The starting design is an 85-residue minibinder that lays its helices 1 and 4 against a four helix bundle protein from an Acidobacteriota bacterium. All structures and binding outcomes here are computed predictions, and none comes from an assay.

Target: MAAEGKRIKSFEDLFIFREARELAKLVYAFTRQGPAAKDWGFVDQIRRSAVSVLSNIAEGFDRQSRPEFIRALFIARGSCAEVRAQLLVVLDQKYLPAKDHEEMSARCRRLSAGIYNLIRHLRRPISAKITNA

Starting binder: GFTAEELEELEDLADAFMDAMNFGDDKEAIKKAAKPILEFLEKNKDKVSAKELKKIKKKYDDDDMKGVFDLLIPFIEEEEEEAAQ

Structure prediction before any mutation:
Amino acid sequence: MAAEGKRIKSFEDLFIFREARELAKLVYAFTRQGPAAKDWGFVDQIRRSAVSVLSNIAEGFDRQSRPEFIRALFIARGSCAEVRAQLLVVLDQKYLPAKDHEEMSARCRRLSAGIYNLIRHLRRPISAKITNA
Amino acid sequence: GFTAEELEELEDLADAFMDAMNFGDDKEAIKKAAKPILEFLEKNKDKVSAKELKKIKKKYDDDDMKGVFDLLIPFIEEEEEEAAQ
Repeated sequence: MAAEGKRIKSFEDLFIFREARELAKLVYAFTRQGPAAKDWGFVDQIRRSAVSVLSNIAEGFDRQSRPEFIRALFIARGSCAEVRAQLLVVLDQKYLPAKDHEEMSARCRRLSAGIYNLIRHLRRPISAKITNA
Repeated sequence: GFTAEELEELEDLADAFMDAMNFGDDKEAIKKAAKPILEFLEKNKDKVSAKELKKIKKKYDDDDMKGVFDLLIPFIEEEEEEAAQ
């Protein structure tokens, strides 16, 4: 990653990490107080899923191995999908005002798309460069 | 719809935009990377919703690059959660 001449400093500088960190902050914020706070089993599950996203991005980045990073990004995207699914519970139970729910849902979609795009970037030259026909 | 060549061009432009989002902190660099996407969509406006193109242009003009990316997701990714929200 860093050897490619881009402005790469640490996983903290990645857009997808910043988005995952913000998602976790928002999840902790709305589950600490308000309608969701007493739903302890749900709170535990969504917090673990949100933290898992950023944790897997960070772990994969620091391995400095393209295949290992890709594997970790798929895992992070799976955890993001868990949060997206759990946000449907948030919607159904009215745990967030509609505007705040929309914001969190947009973050999850952006994060999932961003993770997938980075996976595509990391894989990009392999198939398109092979012309053994 | 977009031809295979147009889809490839759009994907290349989106990758450059995403690289700027992921690896750069400079708002001007990110906006500069988004501009070719807007030009591409304008050249191909017969193939995109006029309403969606107008929204994308407004987000760009307002320096809302996260908003630009959000509106590009249907063109960039095959994510079904867009349809399920």

On binder helix 1, Met18, Met21 and Asn22 gather around the target's Phe15, Phe23 lies against its Leu14 and Leu118, and acidic side chains pair with its Arg120 and Arg124. Helix 4 covers the target's Arg110, Ala113 and Gly114. Each mutant is a change to the binder, compared with the template, the best design so far.

Q: Would F69K likely compromise the binder's hold on the target?

A: Yes, the predicted hold weakens. Binder Phe69 rests on the target's Arg110, Ala113 and Gly114, and with lysine no reliable pose emerges. A flexible cation probably makes a poor cover for this small-residue patch beside an arginine.

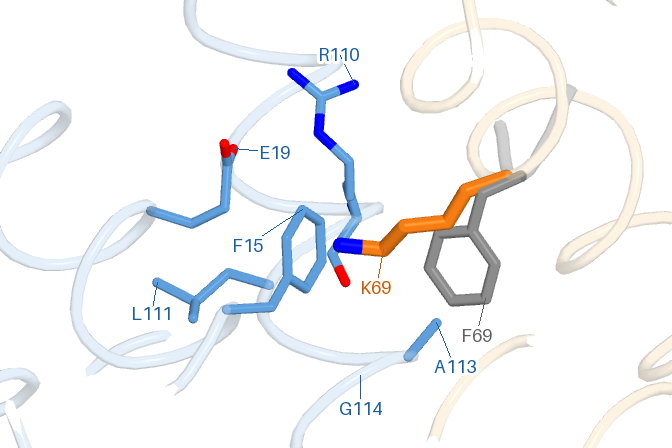
F69K laid onto the earlier pose near target Arg110, Ala113 and Gly114, with the old side chain gray, the new one orange and target residues blue. Each close-up shows one of several predicted models, with close polar atoms joined by dashes; some don't hold up in repeat predictions, and the text doesn't count them.

Q: Is binding impaired by K66T?

A: No, it is predicted to improve, and this mutant becomes the template. Lys66 touches target Phe15 and pairs with target Glu19, but sits near the like charge of target Arg107. Threonine packs against target Arg110 instead. Relief from repulsion may outweigh the lost salt bridge.

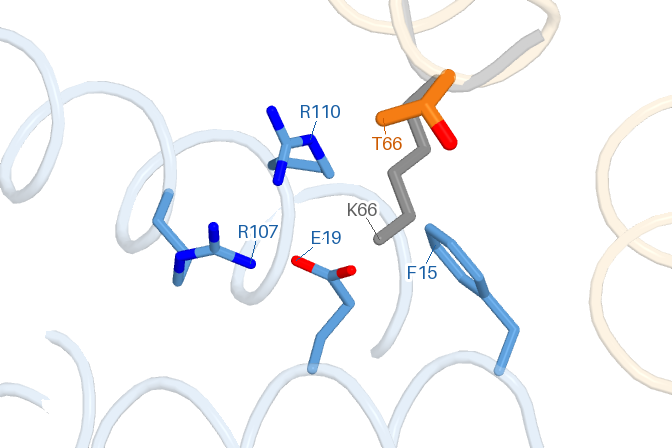
K66T with target Phe15, Glu19, Arg107 and Arg110.

Q: Can D19G be regarded as beneficial for engaging the target?

A: Yes, the predicted benefit is large, and the mutation is kept. Binder Asp19 hydrogen-bonds to target His121, which glycine only grazes. However, binder Asp15 now packs on His121, Met18 reaches target Leu118, and Glu8 pairs with target Arg120. Removing the side chain seems to let helix 1 settle more snugly.

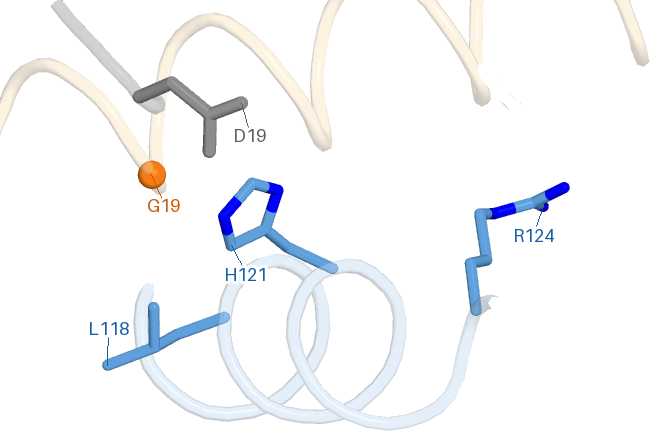
D19G with target Leu118, His121 and Arg124.

Q: Is M21Y a gain, a loss or neutral for binding?

A: A large predicted loss. Met21 leans on target Phe15, whereas the tyrosine mutant has no dependable pose. The stiff, bulky ring may not fit where a pliable chain does.

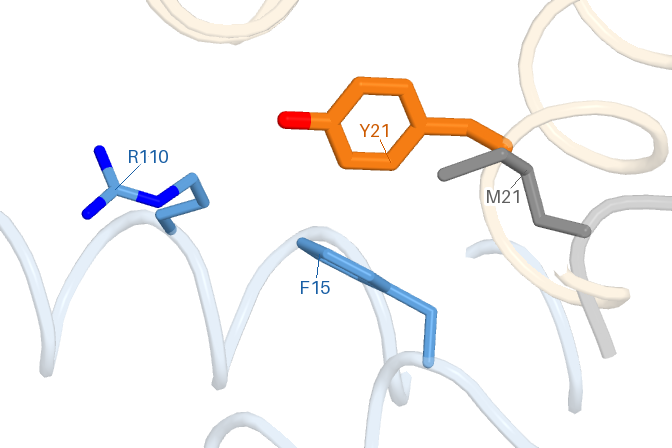
M21Y with target Phe15 and Arg110.

Q: What would you expect from F23L?

A: Expect much weaker binding. Phe23 nestles among the target's Leu14, Leu118 and Leu122, while leucine meets target Ile8 instead. The binder shifts, and its Glu8 and Asp12 lose their salt bridges to target Arg120. Leucine is probably too small to anchor this hydrophobic site.

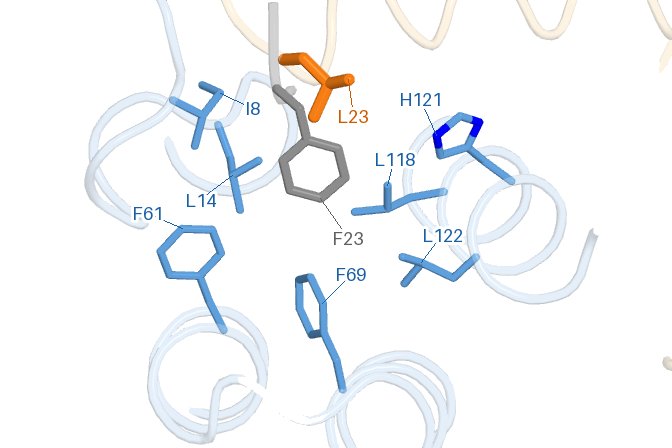
F23L with target Ile8, Leu14, Leu118 and Leu122.

Q: Would D70V likely loosen the binder's hold?

A: Yes, it probably would. Valine still touches target Arg110 but cannot form the salt bridge of Asp70, suggesting that charge matters here beyond contact alone.

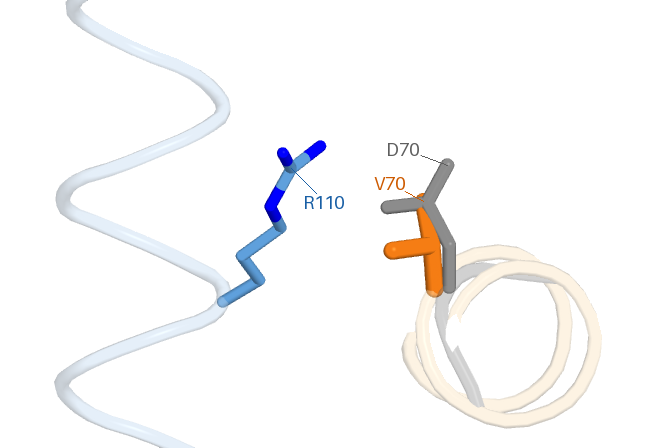
D70V with target Arg110.

Q: Is binding impaired by N22Q?

A: Yes, severely, in the prediction. Asn22 hydrogen-bonds to the backbone of target Phe15 and Ile16. The longer glutamine bonds to the backbone of target Ile16 and Gly114, the pose moves, and salt bridges to target Arg120 break. The extra reach apparently puts the binder out of register.

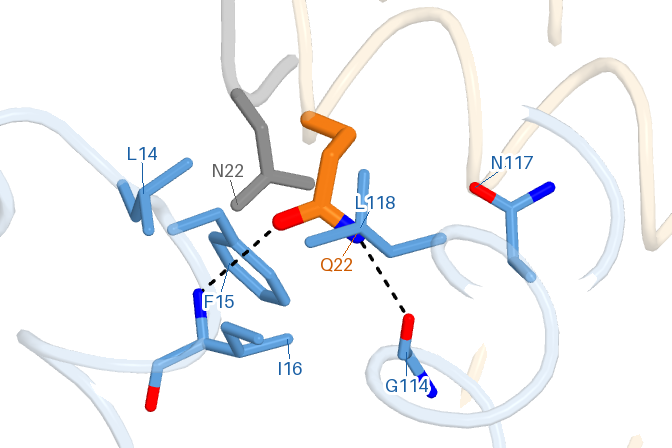
N22Q with target Phe15, Ile16 and Gly114.

Q: Can D12H be considered beneficial?

A: No, it is predicted to be inconsequential, and the template stays. Asp12 pairs with the target's Arg120 and Arg124, while histidine merely brushes Arg120. These bridges may be dispensable because other binder acids lie nearby.

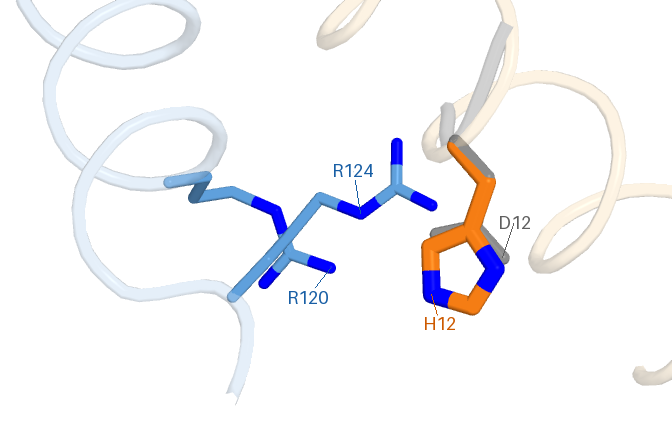
D12H with target Arg120 and Arg124.

Q: How would you label F69L: gain, loss or neutral?

A: A large loss in modelled binding. Leucine touches the target's Phe15 and Arg110 but leaves the Ala113 and Gly114 patch that the ring covers. The pose shifts, and helix 1 loses contact at target Leu118 and His121. Together with F69K, this suggests a need for a broad, flat side chain.

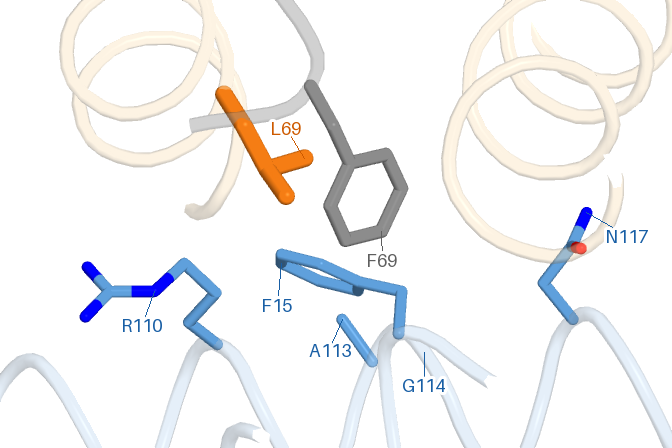
F69L with target Phe15, Arg110, Ala113 and Gly114.

Q: What would you expect if N22D were applied?

A: Expect far weaker binding. Aspartate keeps the modelled contacts of Asn22 and adds a backbone hydrogen bond to target Lys9, so contacts alone do not explain the drop. Burying a charge may be costly, and a carboxylate cannot donate hydrogen bonds as an amide does.

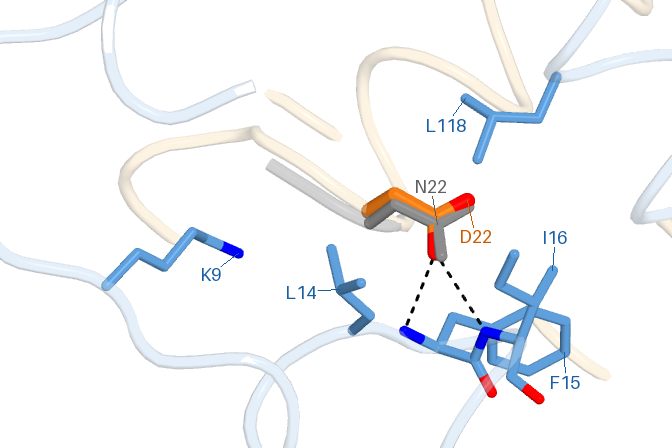
N22D with target Lys9, Phe15, Ile16 and Leu118.

Q: Would E81A likely compromise the hold on the target?

A: Unlikely; the predicted hold tightens, and this becomes the template. Neither side chain makes lasting contact with the target. Binder Ile76 gains packing on the target's Tyr116 and Asn117, while binder Asp70 loses its packing on target Arg110. The effect looks indirect, perhaps because alanine steadies helix 4.

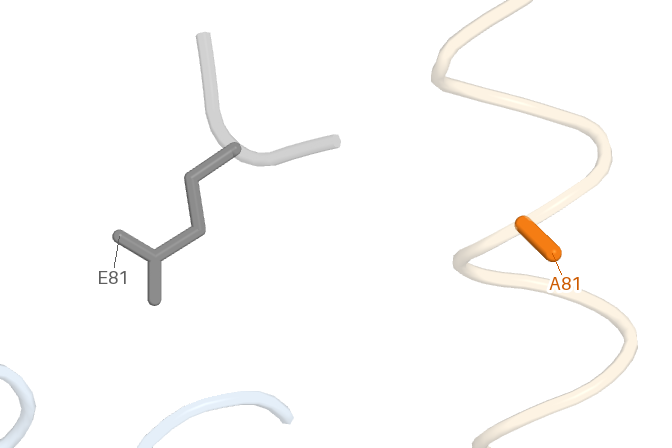
E81A with the old binder laid onto the new pose and no target residue close enough to draw.

Q: Is binding impaired by D70Y?

A: Yes, it is predicted to suffer. Tyrosine touches the target's Phe15, Glu19 and Arg110 and hydrogen-bonds to Glu19, but gives up the Arg110 salt bridge. The pose moves, and binder Asp15 loses its bond to target Asn117. As with valine, packing does not appear to replace the charge.

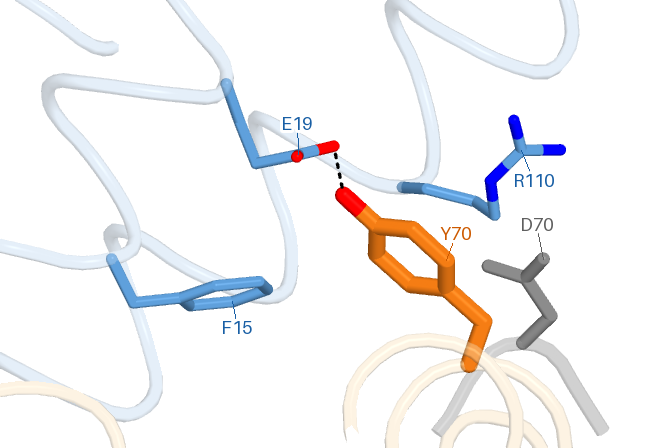
D70Y with target Phe15, Glu19 and Arg110.

Q: Can D15N be regarded as beneficial?

A: No, it is computed to be detrimental. Asparagine keeps the hydrogen bond to target Asn117 and the packing on target Arg120 and His121, but loses the Arg120 salt bridge, as does binder Asp12. The negative charge likely helps hold that arginine in place.

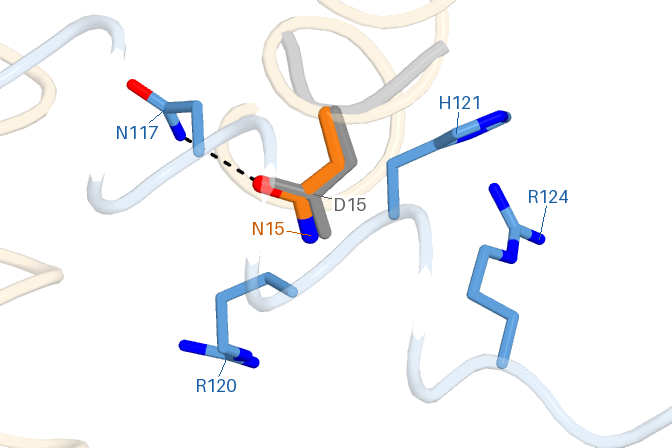
D15N with target Asn117, Arg120 and His121.

Q: Is E11M a gain, a loss or neutral?

A: A predicted gain, and it is carried forward. Glu11 hydrogen-bonds to target Asn117 and pairs with target Arg120, yet methionine hardly touches either. The contacts do not account for the gain; thinning a crowded cluster of binder acids is one possible reason.

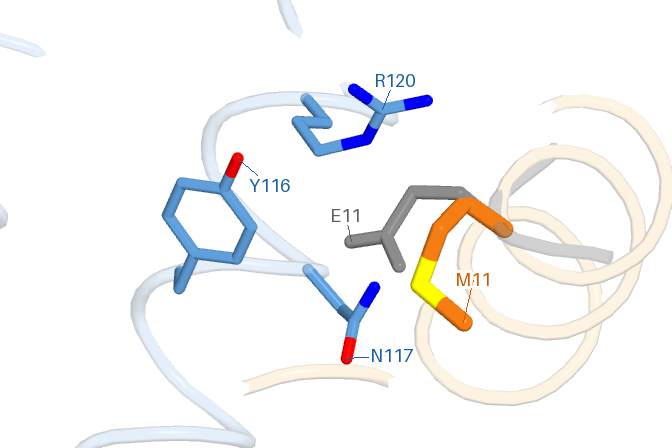
E11M with target Tyr116, Asn117 and Arg120.

Q: What would you expect from I73Y?

A: Expect weaker binding. Ile73 packs on the target's Arg109, Arg110 and Ala113. Tyrosine leaves Arg109 for target Gly114 and hydrogen-bonds to target Asn117, while binder Ile76 loses the target's Ala113 and Tyr116. The larger ring may disturb how helix 4 lies.

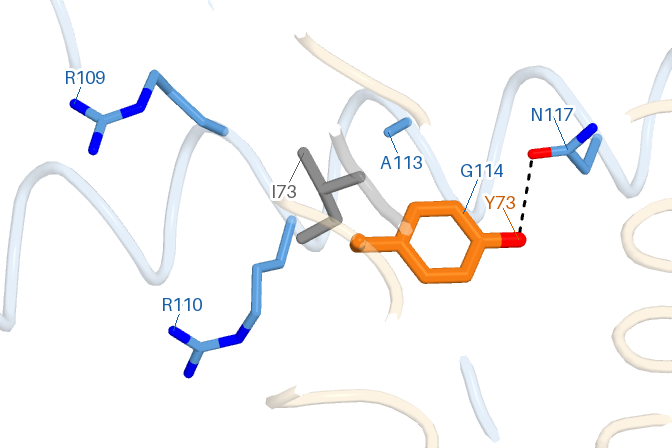
I73Y with target Arg109, Arg110, Ala113, Gly114 and Asn117.

Q: Would G24N likely compromise the binder's hold?

A: Unlikely; the hold probably stays the same, and the mutation is not kept. In this binder loop, the backbone bond from Gly24 to target Lys9 gives way to bonds from asparagine to the backbone of target Glu4 and Lys6, apparently an even trade.

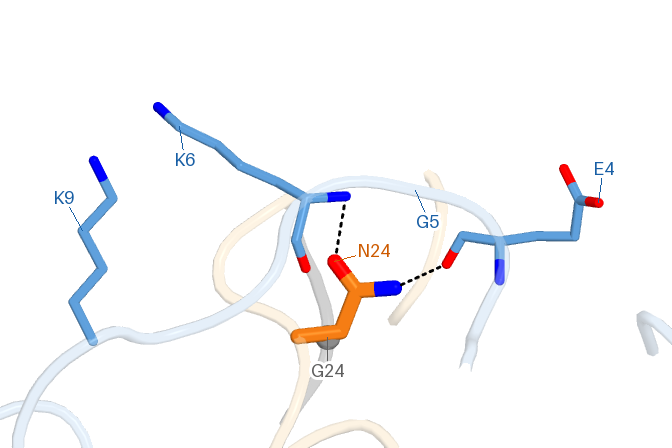
G24N with target Glu4, Lys6 and Lys9.

Q: Is binding impaired by E77N?

A: Yes, according to the prediction. Binder Glu77 forms a salt bridge with target Arg109, whereas the shorter, neutral asparagine only skims the target's Arg77 and Ala113. Binder Ile73 and Ile76 also lose packing, so the bridge may pin this stretch of helix.

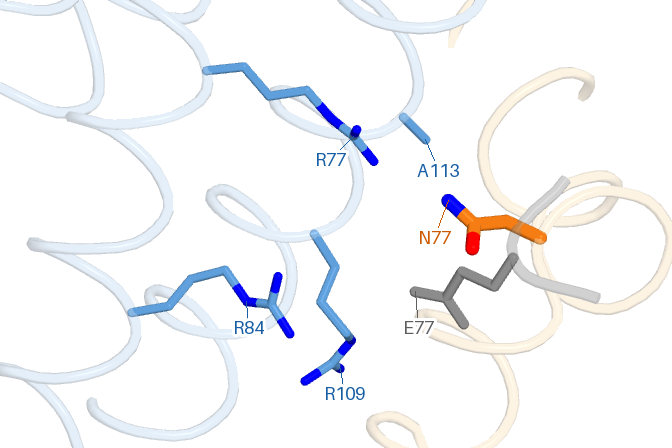
E77N with target Arg77, Arg109 and Ala113.

Q: Can E80Y be considered beneficial for engagement?

A: No, it is predicted to be detrimental. Glu80 pairs with target Arg77 and touches target Tyr116. Tyrosine trades that bridge for packing on the target's Ala113, Tyr116 and Asn117, plus a hydrogen bond to Asn117. Binder Ile76 loses Ala113 and Tyr116, so the ring probably displaces a useful neighbor.

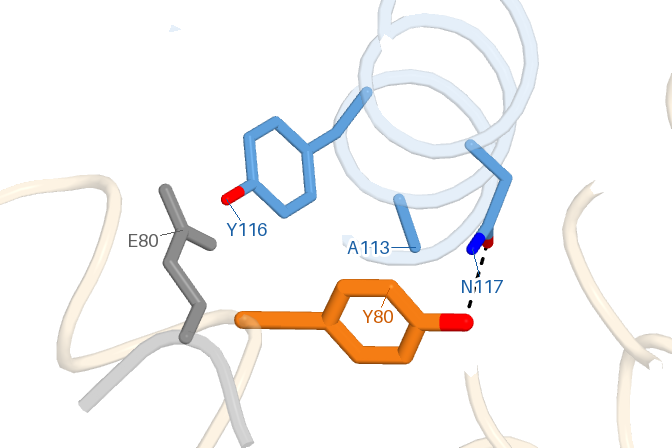
E80Y with the old binder laid onto the new pose, beside target Ala113, Tyr116 and Asn117.

The best design overall is E11M/D19G/K66T/E81A. It is predicted to bind far better than the starting design, with a confidently modelled interface.

Final binder: GFTAEELEELMDLADAFMGAMNFGDDKEAIKKAAKPILEFLEKNKDKVSAKELKKIKKKYDDDDMTGVFDLLIPFIEEEEAEAAQ

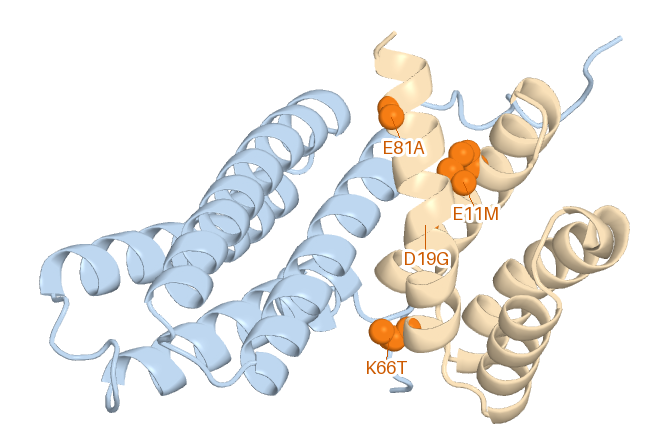
The final complex, with the target pale blue, the binder pale orange and the side chains that differ from the start as orange spheres.

Against this target, the predictions favor a closely fitted, uncharged center. Binder Phe23 fills the site at target Leu14, Leu118 and Leu122, and binder Phe69 covers target Ala113 and Gly114; leucine substitutes poorly for either ring. Binder Asn22 supplies a short, neutral amide to the backbone of target Phe15 and Ile16. Binder Met18, Met21, Ile73 and Ile76 add aliphatic packing, and glycine at position 19 leaves room near target His121.

Around that center, the predictions favor acids facing the target's arginines: binder Asp15 for Arg120, Asp70 for Arg110, Glu77 for Arg109 and Glu80 for Arg77. Not every acid is needed, since binder position 12 tolerates histidine and positions 11 and 81 do better with methionine and alanine. The predictions disfavor lysine at binder positions 66 and 69, glutamine or aspartate at 22, and tyrosine at 21, 70, 73 or 80, even where it brings new contacts.